# Editing a nanobody against acylphosphatase

The target is acylphosphatase, an enzyme that hydrolyses acyl phosphates. The site is a mostly helical surface with adjoining loops and strands.

Target sequence: MRDEGTRRVRVLVSGQVQGVFFRATCAHEAEDAGVSGWVRNRSDGRVEAVFEGRPPAVAHMVAWMRHGPPEARVDAVAVSEEPAVEEPAAEAAPGGRSPSRPGTRAASEPAAGAHGFVVLR

Starting nanobody: QVQLQESGGGLVQAGGSLRLSCAASGNVSSSMPMGWYRQAPGKEREFVAGIVRGFIEYADSVKGRFTISRDNAKNTVYLQMNSLKPEDTAVYYCAAFPSGSREVYWGQGTQVTVSS

Folding the sequences together gives this model.
């Protein structure tokens, strides 16, 4: 694929991962690596993130998620590949993956854009 | 190669306040993540509060009572602790996590003791 320069993954981590500075440090690491996406705490106690960017940078983020910040204890990491939604410098995708047009979780999942990385509530 | 020096710990009565400081030196940047952790006797070290760039995060047990802030010119992070409870008694550690190094640097810790 000519545009092998864009990879998107969804990562779920389990363990003692909430309330341990995971989201903020994840966002910092992503920004430094040039990775777009977001991170949030889930109500089930997991941390969920989406990373989109160059494959080596995305791989770096996945590796980082296996350990997290100090005093986090990561018990399991689930990684799912997704079709890239972020187009280089392009408009938002016509829809498809996470963003749903009508009446779903729109407010909690911003489209990954050229703006970098977002910490969700 | 980051050195961290905590100060401001001490003995305080329940309901009182303390302000901890953590000065970072060595190979530092104003955007590096820094945070406070604490360890009470017989317990594991736990996260208290952290700051990186525009993000601030608190442990649930301290939210509303503790405030973290940073003085970028001095590479110093502060923890204002209000409404202290005996359960806050612990050694408080400062930590820094410079990007790209994957190392975590810890201070020596400062004792906070809250008497009832």
């Amino acid at each position: 694929m000519r545009d092998e320069g864009t990879r998107r993954v969804r990562v779920l981590v389990s363990g003692q991962v909430q309330g341990v500075f995971f989201r903020a440090t994840c966002a910092h690491e992503a920004e430094d690596a040039g990775v777009s996406g977001w991170v949030r705490n889930r109500s089930d106690g997991r941390v969920e993130a989406v990373f989109e960017g160059r494959p080596p940078a995305v791989a770096h983020m996945v590796a980082w998620m296996r350990h997290g910040p100090p005093e986090a204890r990561v018990d399991a990491v689930a990684v799912s590949e997704e079709p890239a939604v972020e187009e280089p410098a392009a408009e938002a995708a016509p829809g498809g993956r996470s963003p749903s047009r009508p009446g779903t979780r729109a407010a909690s999942e911003p489209a990954a854009g050229a703006h970098g990385f977002v910490v969700l509530r | 190669q980051v050195q961290l020096q905590e100060s401001g710990g001490g003995l305080v009565q329940a309901g009182g306040s303390l302000r901890l400081s953590c000065a970072a030196s060595g190979n530092v940047s104003s955007s590096m993540p820094m945070g406070w952790y604490r360890q009470a006797p017989g317990k594991e070290r736990e996260f208290v509060a952290g700051i990186v760039r525009g993000f601030i995060e608190y442990a649930d047990s301290v939210k509303g009572r503790f405030t973290i802030s940073r003085d970028n010119a001095k590479n110093t992070v502060y923890l204002q602790m209000n409404s202290l409870k005996p359960e806050d008694t612990a050694v408080y550690y400062c930590a820094a996590f410079p990007s790209g190094s994957r190392e975590v640097y810890w201070g020596q810790g400062t004792q906070v003791t809250v008497s009832s």

All structures and outcomes here are computed, and none comes from an assay. Numbering is sequential along each chain, following no antibody scheme. Each variant edits the parent sequence, the best binder so far, and replaces it only if predicted to be stronger.

## 1. Positions 33 and 55

What comes of isoleucine in place of Pro33 in CDR1 and tyrosine in place of Phe55 in CDR2? The variant is expected to be a comparable binder. Isoleucine extends contact from target His28 to Phe21 and Thr25, and tyrosine hydrogen-bonds to target Glu31. Binder Ser99 loses its hydrogen bond to His28, perhaps offsetting these gains.

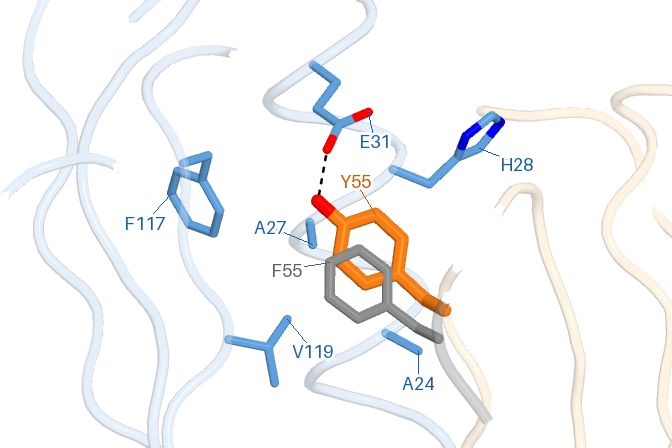
Tyrosine (orange) in place of Phe55 (gray), with target Ala24, Glu31 and Val119 (blue). Only one of the repeated predictions is pictured each time, with dashes for its possible hydrogen bonds; the text counts only contacts that most of the models share.

## 2. Positions 33 and 50

How about threonine in place of Pro33 and leucine in place of Gly50 in CDR2? A much weaker binder is expected, and it cannot be reliably positioned. Gly50 grazes target Phe21, so leucine may lack room, though either edit could be responsible.

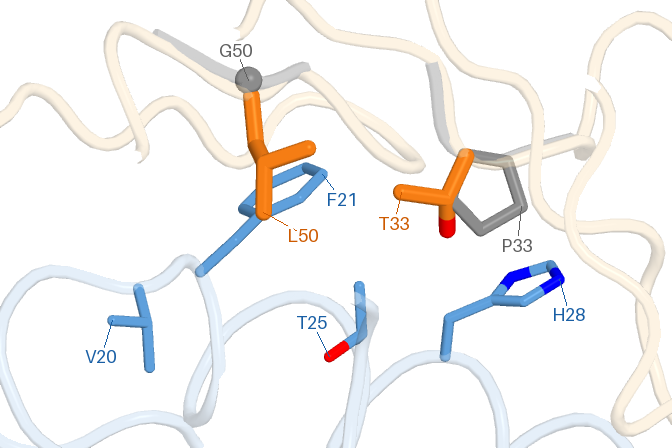
Threonine in place of Pro33 and leucine in place of Gly50, overlaid on the parent pose near target Phe21 and His28.

## 3. Positions 31 and 55

What of glycine in place of Ser31 in CDR1, with tyrosine in place of Phe55? Expected binding is essentially unchanged. Position 31 still only brushes target His28. Tyrosine keeps the ring's contacts with target Ala24, Ala27 and Val119, and its added hydrogen bond to the Phe117 backbone brings no evident benefit.

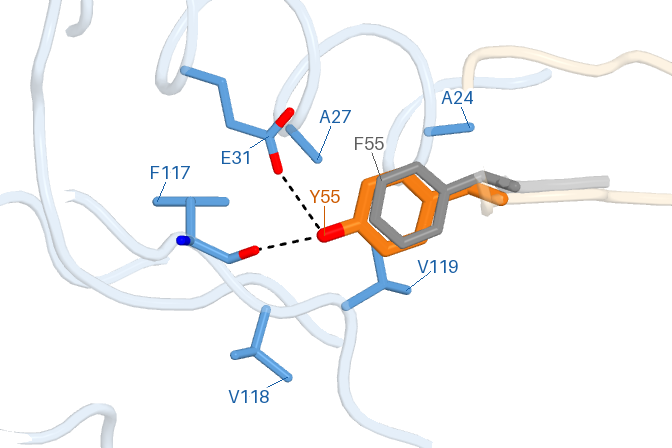
Tyrosine in place of Phe55, with target Ala24, Ala27, Phe117 and Val119.

## 4. Positions 50 and 97

What follows from glutamate in place of Gly50 and leucine in place of Phe97 in CDR3? This is expected to be a far weaker binder, with no dependable placement. Glutamate may bury a charge beside target Phe21, while leucine removes a ring that lies against Phe21, Thr25, Pro69 and Pro70.

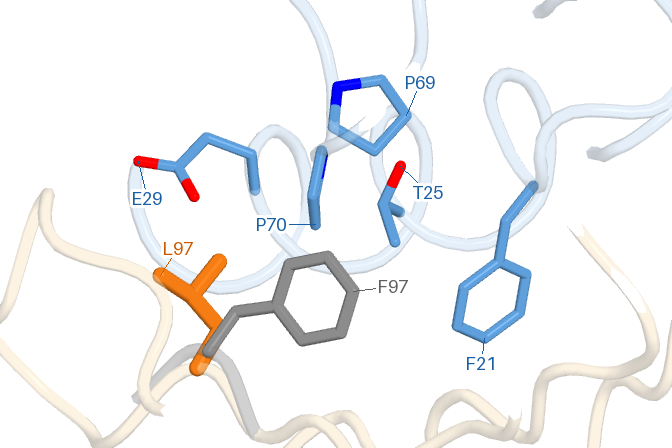
Leucine in place of Phe97, overlaid on the parent pose near target Phe21, Thr25 and Pro70.

## 5. Positions 50 and 57

And arginine in place of Gly50 with aspartate in place of Glu57, both in CDR2? The expectation is a much weaker binder, of uncertain orientation. Glu57 forms a salt bridge with target Arg23 and hydrogen-bonds to the backbone of Phe21 and Ala24. Aspartate may fall short of them, and arginine may crowd the interface.

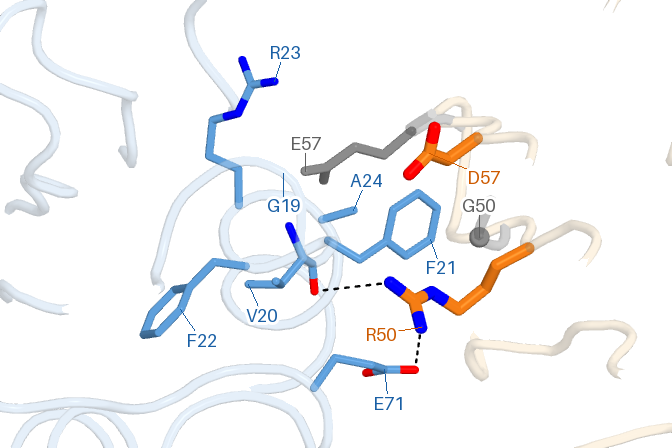
Arginine in place of Gly50 and aspartate in place of Glu57, with target Phe21, Arg23 and Ala24.

## 6. Positions 31 and 100

Does it matter if we put arginine in place of Ser31 and serine in place of Gly100 in CDR3? The variant is expected to be a stronger binder and becomes the parent sequence. Direct contacts do not explain this: position 31 still skims target His28, and 100 has no lasting partner. The effect may be indirect, since binder Arg53 now rests against target His28 and Glu31, and binder Ser99 against His28.

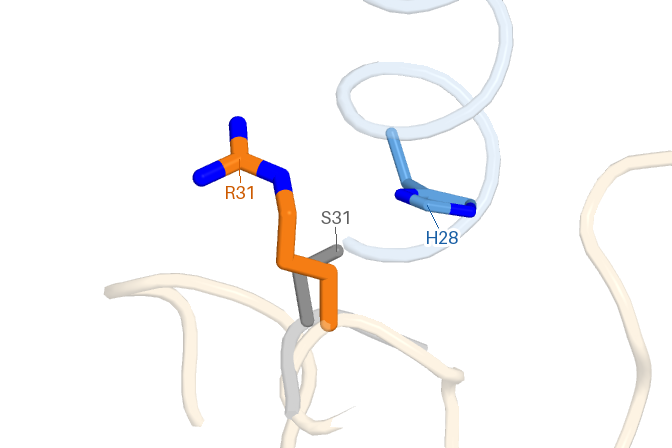
Arginine in place of Ser31, with target His28.

## 7. Positions 53 and 99

What happens with phenylalanine in place of Arg53 in CDR2 and aspartate in place of Ser99 in CDR3? A weaker binder is expected. Phenylalanine finds no stable contact to replace arginine's salt bridges with target Glu31 and Asp32. Aspartate gives up serine's hydrogen bond to Asp32.

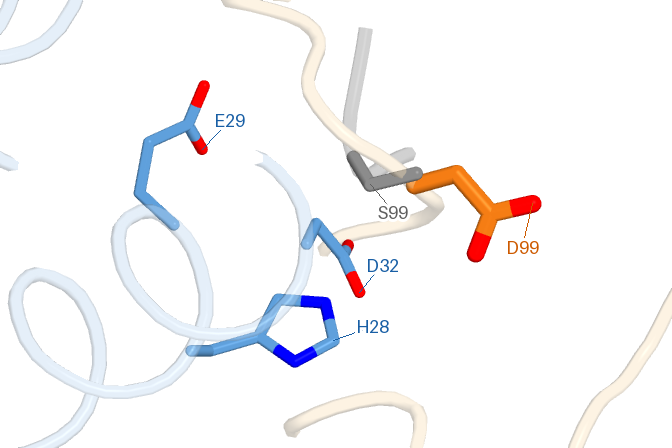
Aspartate in place of Ser99, with target His28, Glu29 and Asp32.

## 8. Positions 33, 50 and 57

What about histidine in place of Pro33, alanine in place of Gly50 and tryptophan in place of Glu57? Together they are expected to give a far weaker binder, without a trustworthy structure. Tryptophan cannot accept glutamate's hydrogen bonds from the target backbone at Phe21 and Ala24, though any of these edits could contribute.

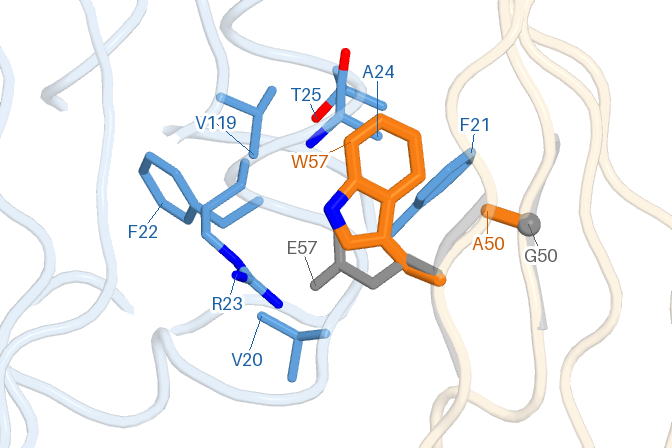
Alanine in place of Gly50 and tryptophan in place of Glu57, overlaid on the parent pose near target Phe21 and Arg23.

## 9. Positions 97 and 99

How does valine fare in place of both Phe97 and Ser99? The variant is expected to be a weaker binder. Val97 still reaches target Pro70 but misses Phe21 and Thr25, suggesting it is too small. Val99 has no hydroxyl to offer target Asp32.

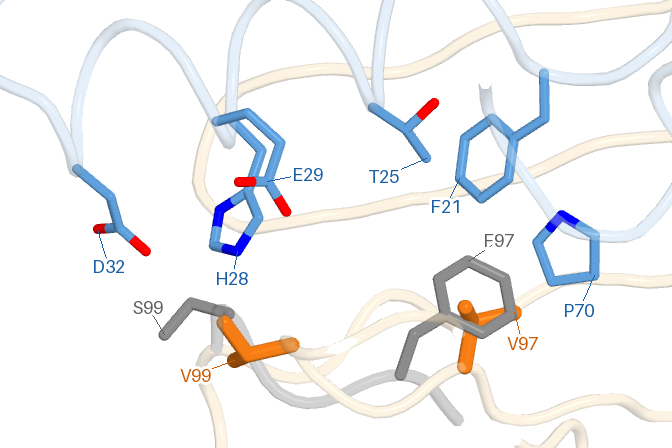
Valine in place of Phe97 and Ser99, with target Phe21, Thr25, Asp32 and Pro70.

## 10. Positions 31 and 101

What does tryptophan do in place of both Arg31 and CDR3's Ser101? We expect a weaker binder. Trp31, like arginine, hardly meets target His28. Position 101, previously unengaged, now lies against target Thr25, Trp64, Pro69 and Pro70. However, binder Phe97 loses Thr25 and binder Ser99 loses target His28 and Asp32, so the ring may displace its neighbours.

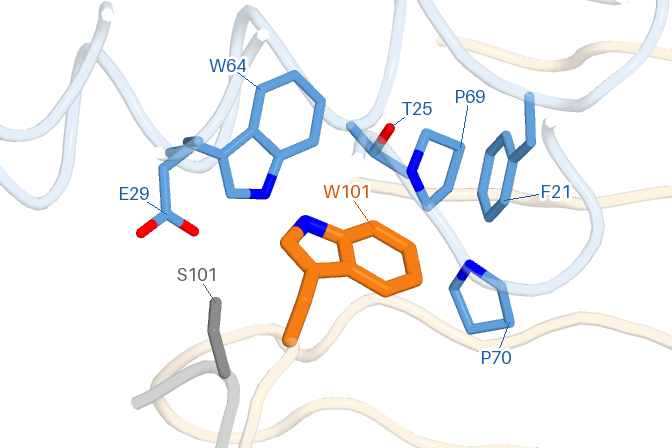
Tryptophan in place of Ser101, with target Thr25, Trp64, Pro69 and Pro70.

## 11. Positions 99 and 104

Where do threonine in place of Ser99 and alanine in place of CDR3's Val104 lead? An equally strong binder, roughly, is expected. Threonine lets go of target His28 and Asp32, while alanine retains target Pro70. Neither serine's hydrogen bond nor valine's bulk seems essential here.

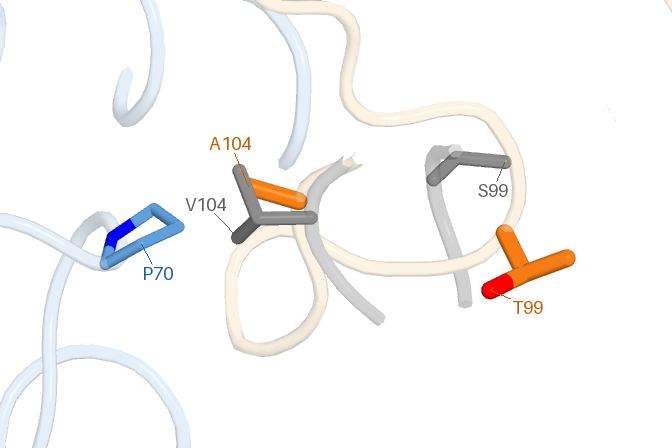
Threonine in place of Ser99 and alanine in place of Val104, with target Pro70 and the parent overlaid on the new pose.

## 12. Positions 97 and 99

What results from asparagine in place of Phe97 and alanine in place of Ser99? This variant is expected to be a much weaker binder. Neither position keeps a persistent contact. Since Ser99's contacts appear dispensable, the likelier cause is removing the hydrophobic ring from target Phe21, Thr25 and Pro70.

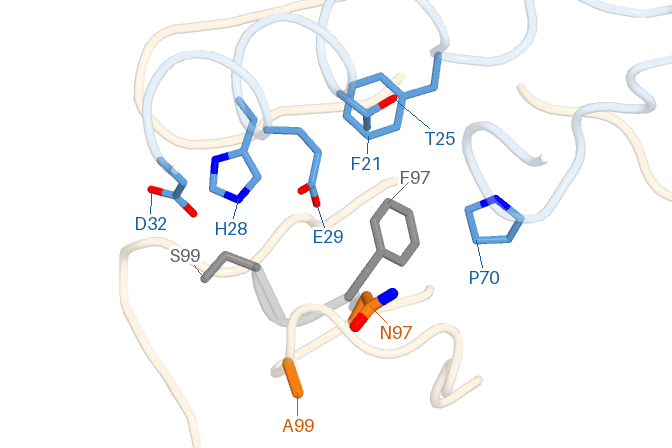
Asparagine in place of Phe97 and alanine in place of Ser99, with target Phe21, His28 and Pro70.

## 13. Positions 99 and 103

How about glutamate in place of Ser99 and valine in place of Glu103 in CDR3? A stronger binder is expected, and both edits enter the parent sequence. Glu99 hydrogen-bonds to target His28, despite sitting near the like charge of Asp32. Position 103 stays unengaged, but binder Arg102 gains a hydrogen bond to the target's Gly68 backbone. The loop may settle differently, and neither edit can be credited alone.

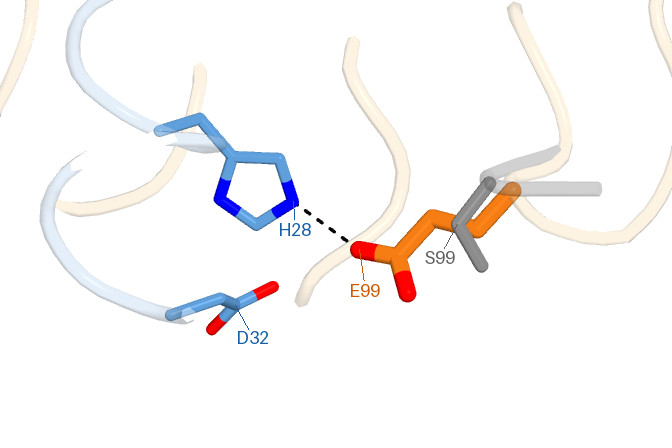
Glutamate in place of Ser99, with target His28 and Asp32 and the parent overlaid on the new pose.

## 14. Positions 53 and 99

What comes of valine in place of Arg53 and threonine in place of Glu99? The pair is expected to make a weaker binder. Both positions lose hydrogen bonds to target His28, and the nanobody shifts. Salt bridges from binder Arg53 and Arg31 to target Asp32 disappear, as does binder Val52's packing against target Ala24 and His28.

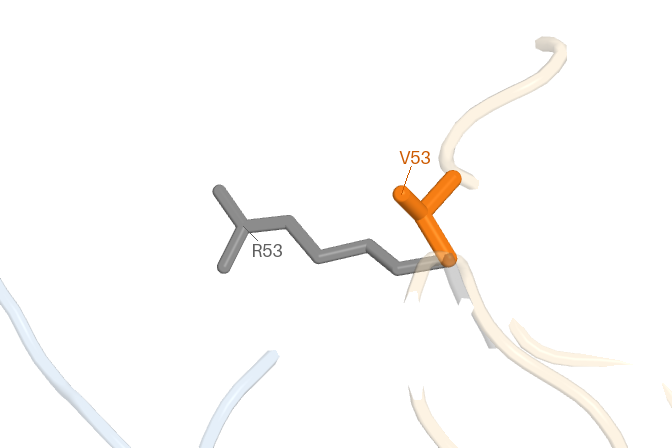
Valine in place of Arg53, with the parent overlaid on the new pose and no target residue near enough to draw.

## 15. Positions 31 and 33

And aspartate in place of Arg31 with asparagine in place of Pro33? A far weaker binder is expected. In this parent sequence Arg31 lies against target His28 and pairs with Asp32, which aspartate may repel. Asparagine keeps proline's contacts with target Phe21 and Thr25, though its polar amide may suit them poorly.

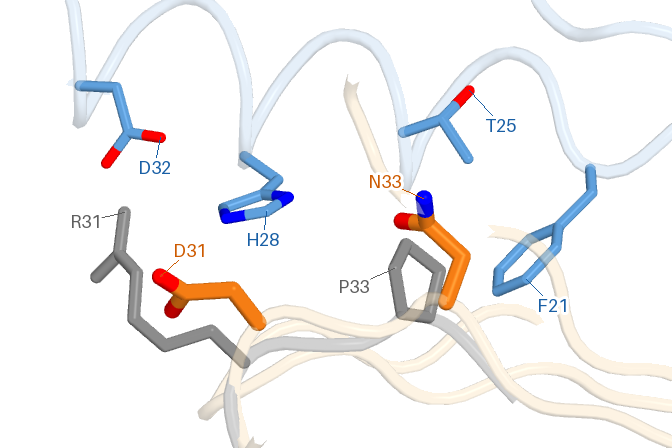
Aspartate in place of Arg31 and asparagine in place of Pro33, with target Phe21, Thr25, His28 and Asp32.

## 16. Positions 33, 53 and 99

What happens with alanine in place of Pro33, valine in place of Arg53 and threonine in place of Glu99? The variant is expected to be a stronger binder, and all three edits are kept. Ala33 retains target Phe21 but not Thr25, and Val53 only brushes target His28. Thr99 now nestles against target Thr25, His28 and Glu29, hydrogen-bonding to Glu29 and, through its own backbone, to Trp64. Binder Ser100's backbone also bonds to Glu29.

Only Ala33 separates this from variant 14, so it makes the difference in this setting, perhaps by letting CDR3 settle against the helix.

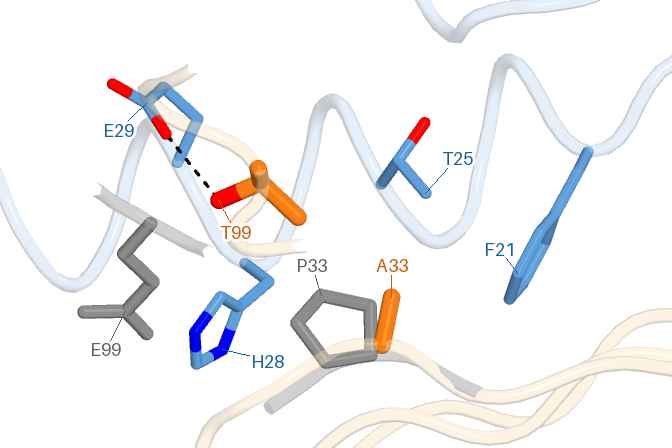
Alanine in place of Pro33 and threonine in place of Glu99, with target Phe21, Thr25, His28 and Glu29 and the parent overlaid on the new pose.

## What the predictions favor

Variant 16 is the best overall, carrying Arg31, Ala33, Val53, Thr99, Ser100 and Val103. It is expected to be a much stronger binder than the start, and its interface is confidently modelled.

Final sequence: QVQLQESGGGLVQAGGSLRLSCAASGNVSSRMAMGWYRQAPGKEREFVAGIVVGFIEYADSVKGRFTISRDNAKNTVYLQMNSLKPEDTAVYYCAAFPTSSRVVYWGQGTQVTVSS

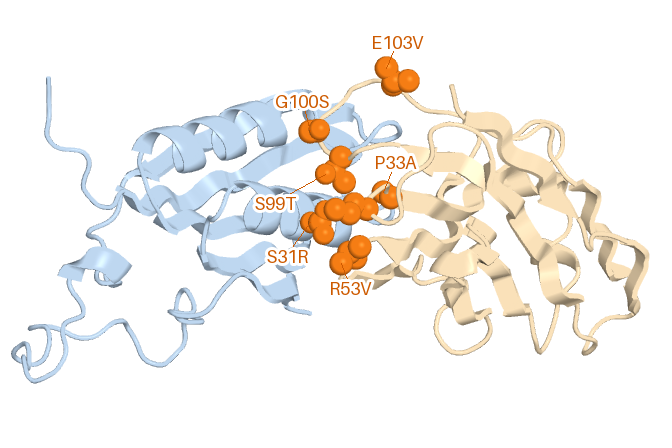
The final complex, with target in pale blue, binder in pale orange and changed side chains as orange spheres.

The predictions favor hydrophobic cover for target Phe21 from binder Phe47 and Phe97, with Val52 and an aromatic ring at 55 against target Ala24. Complementary charges surround this core: binder Glu57, Arg45 and Arg31 meet target Arg23, Glu71 and Asp32, respectively. Threonine at 99 engages target Glu29 when accompanied by alanine at 33, a combination that can do without Arg53.

They disfavor variants that shrink Phe97, replace Glu57, enlarge Gly50 or make position 31 acidic, although each of those edits comes with others. Extra contacts, such as tryptophan's at 101, appear to offer little when neighbours lose theirs.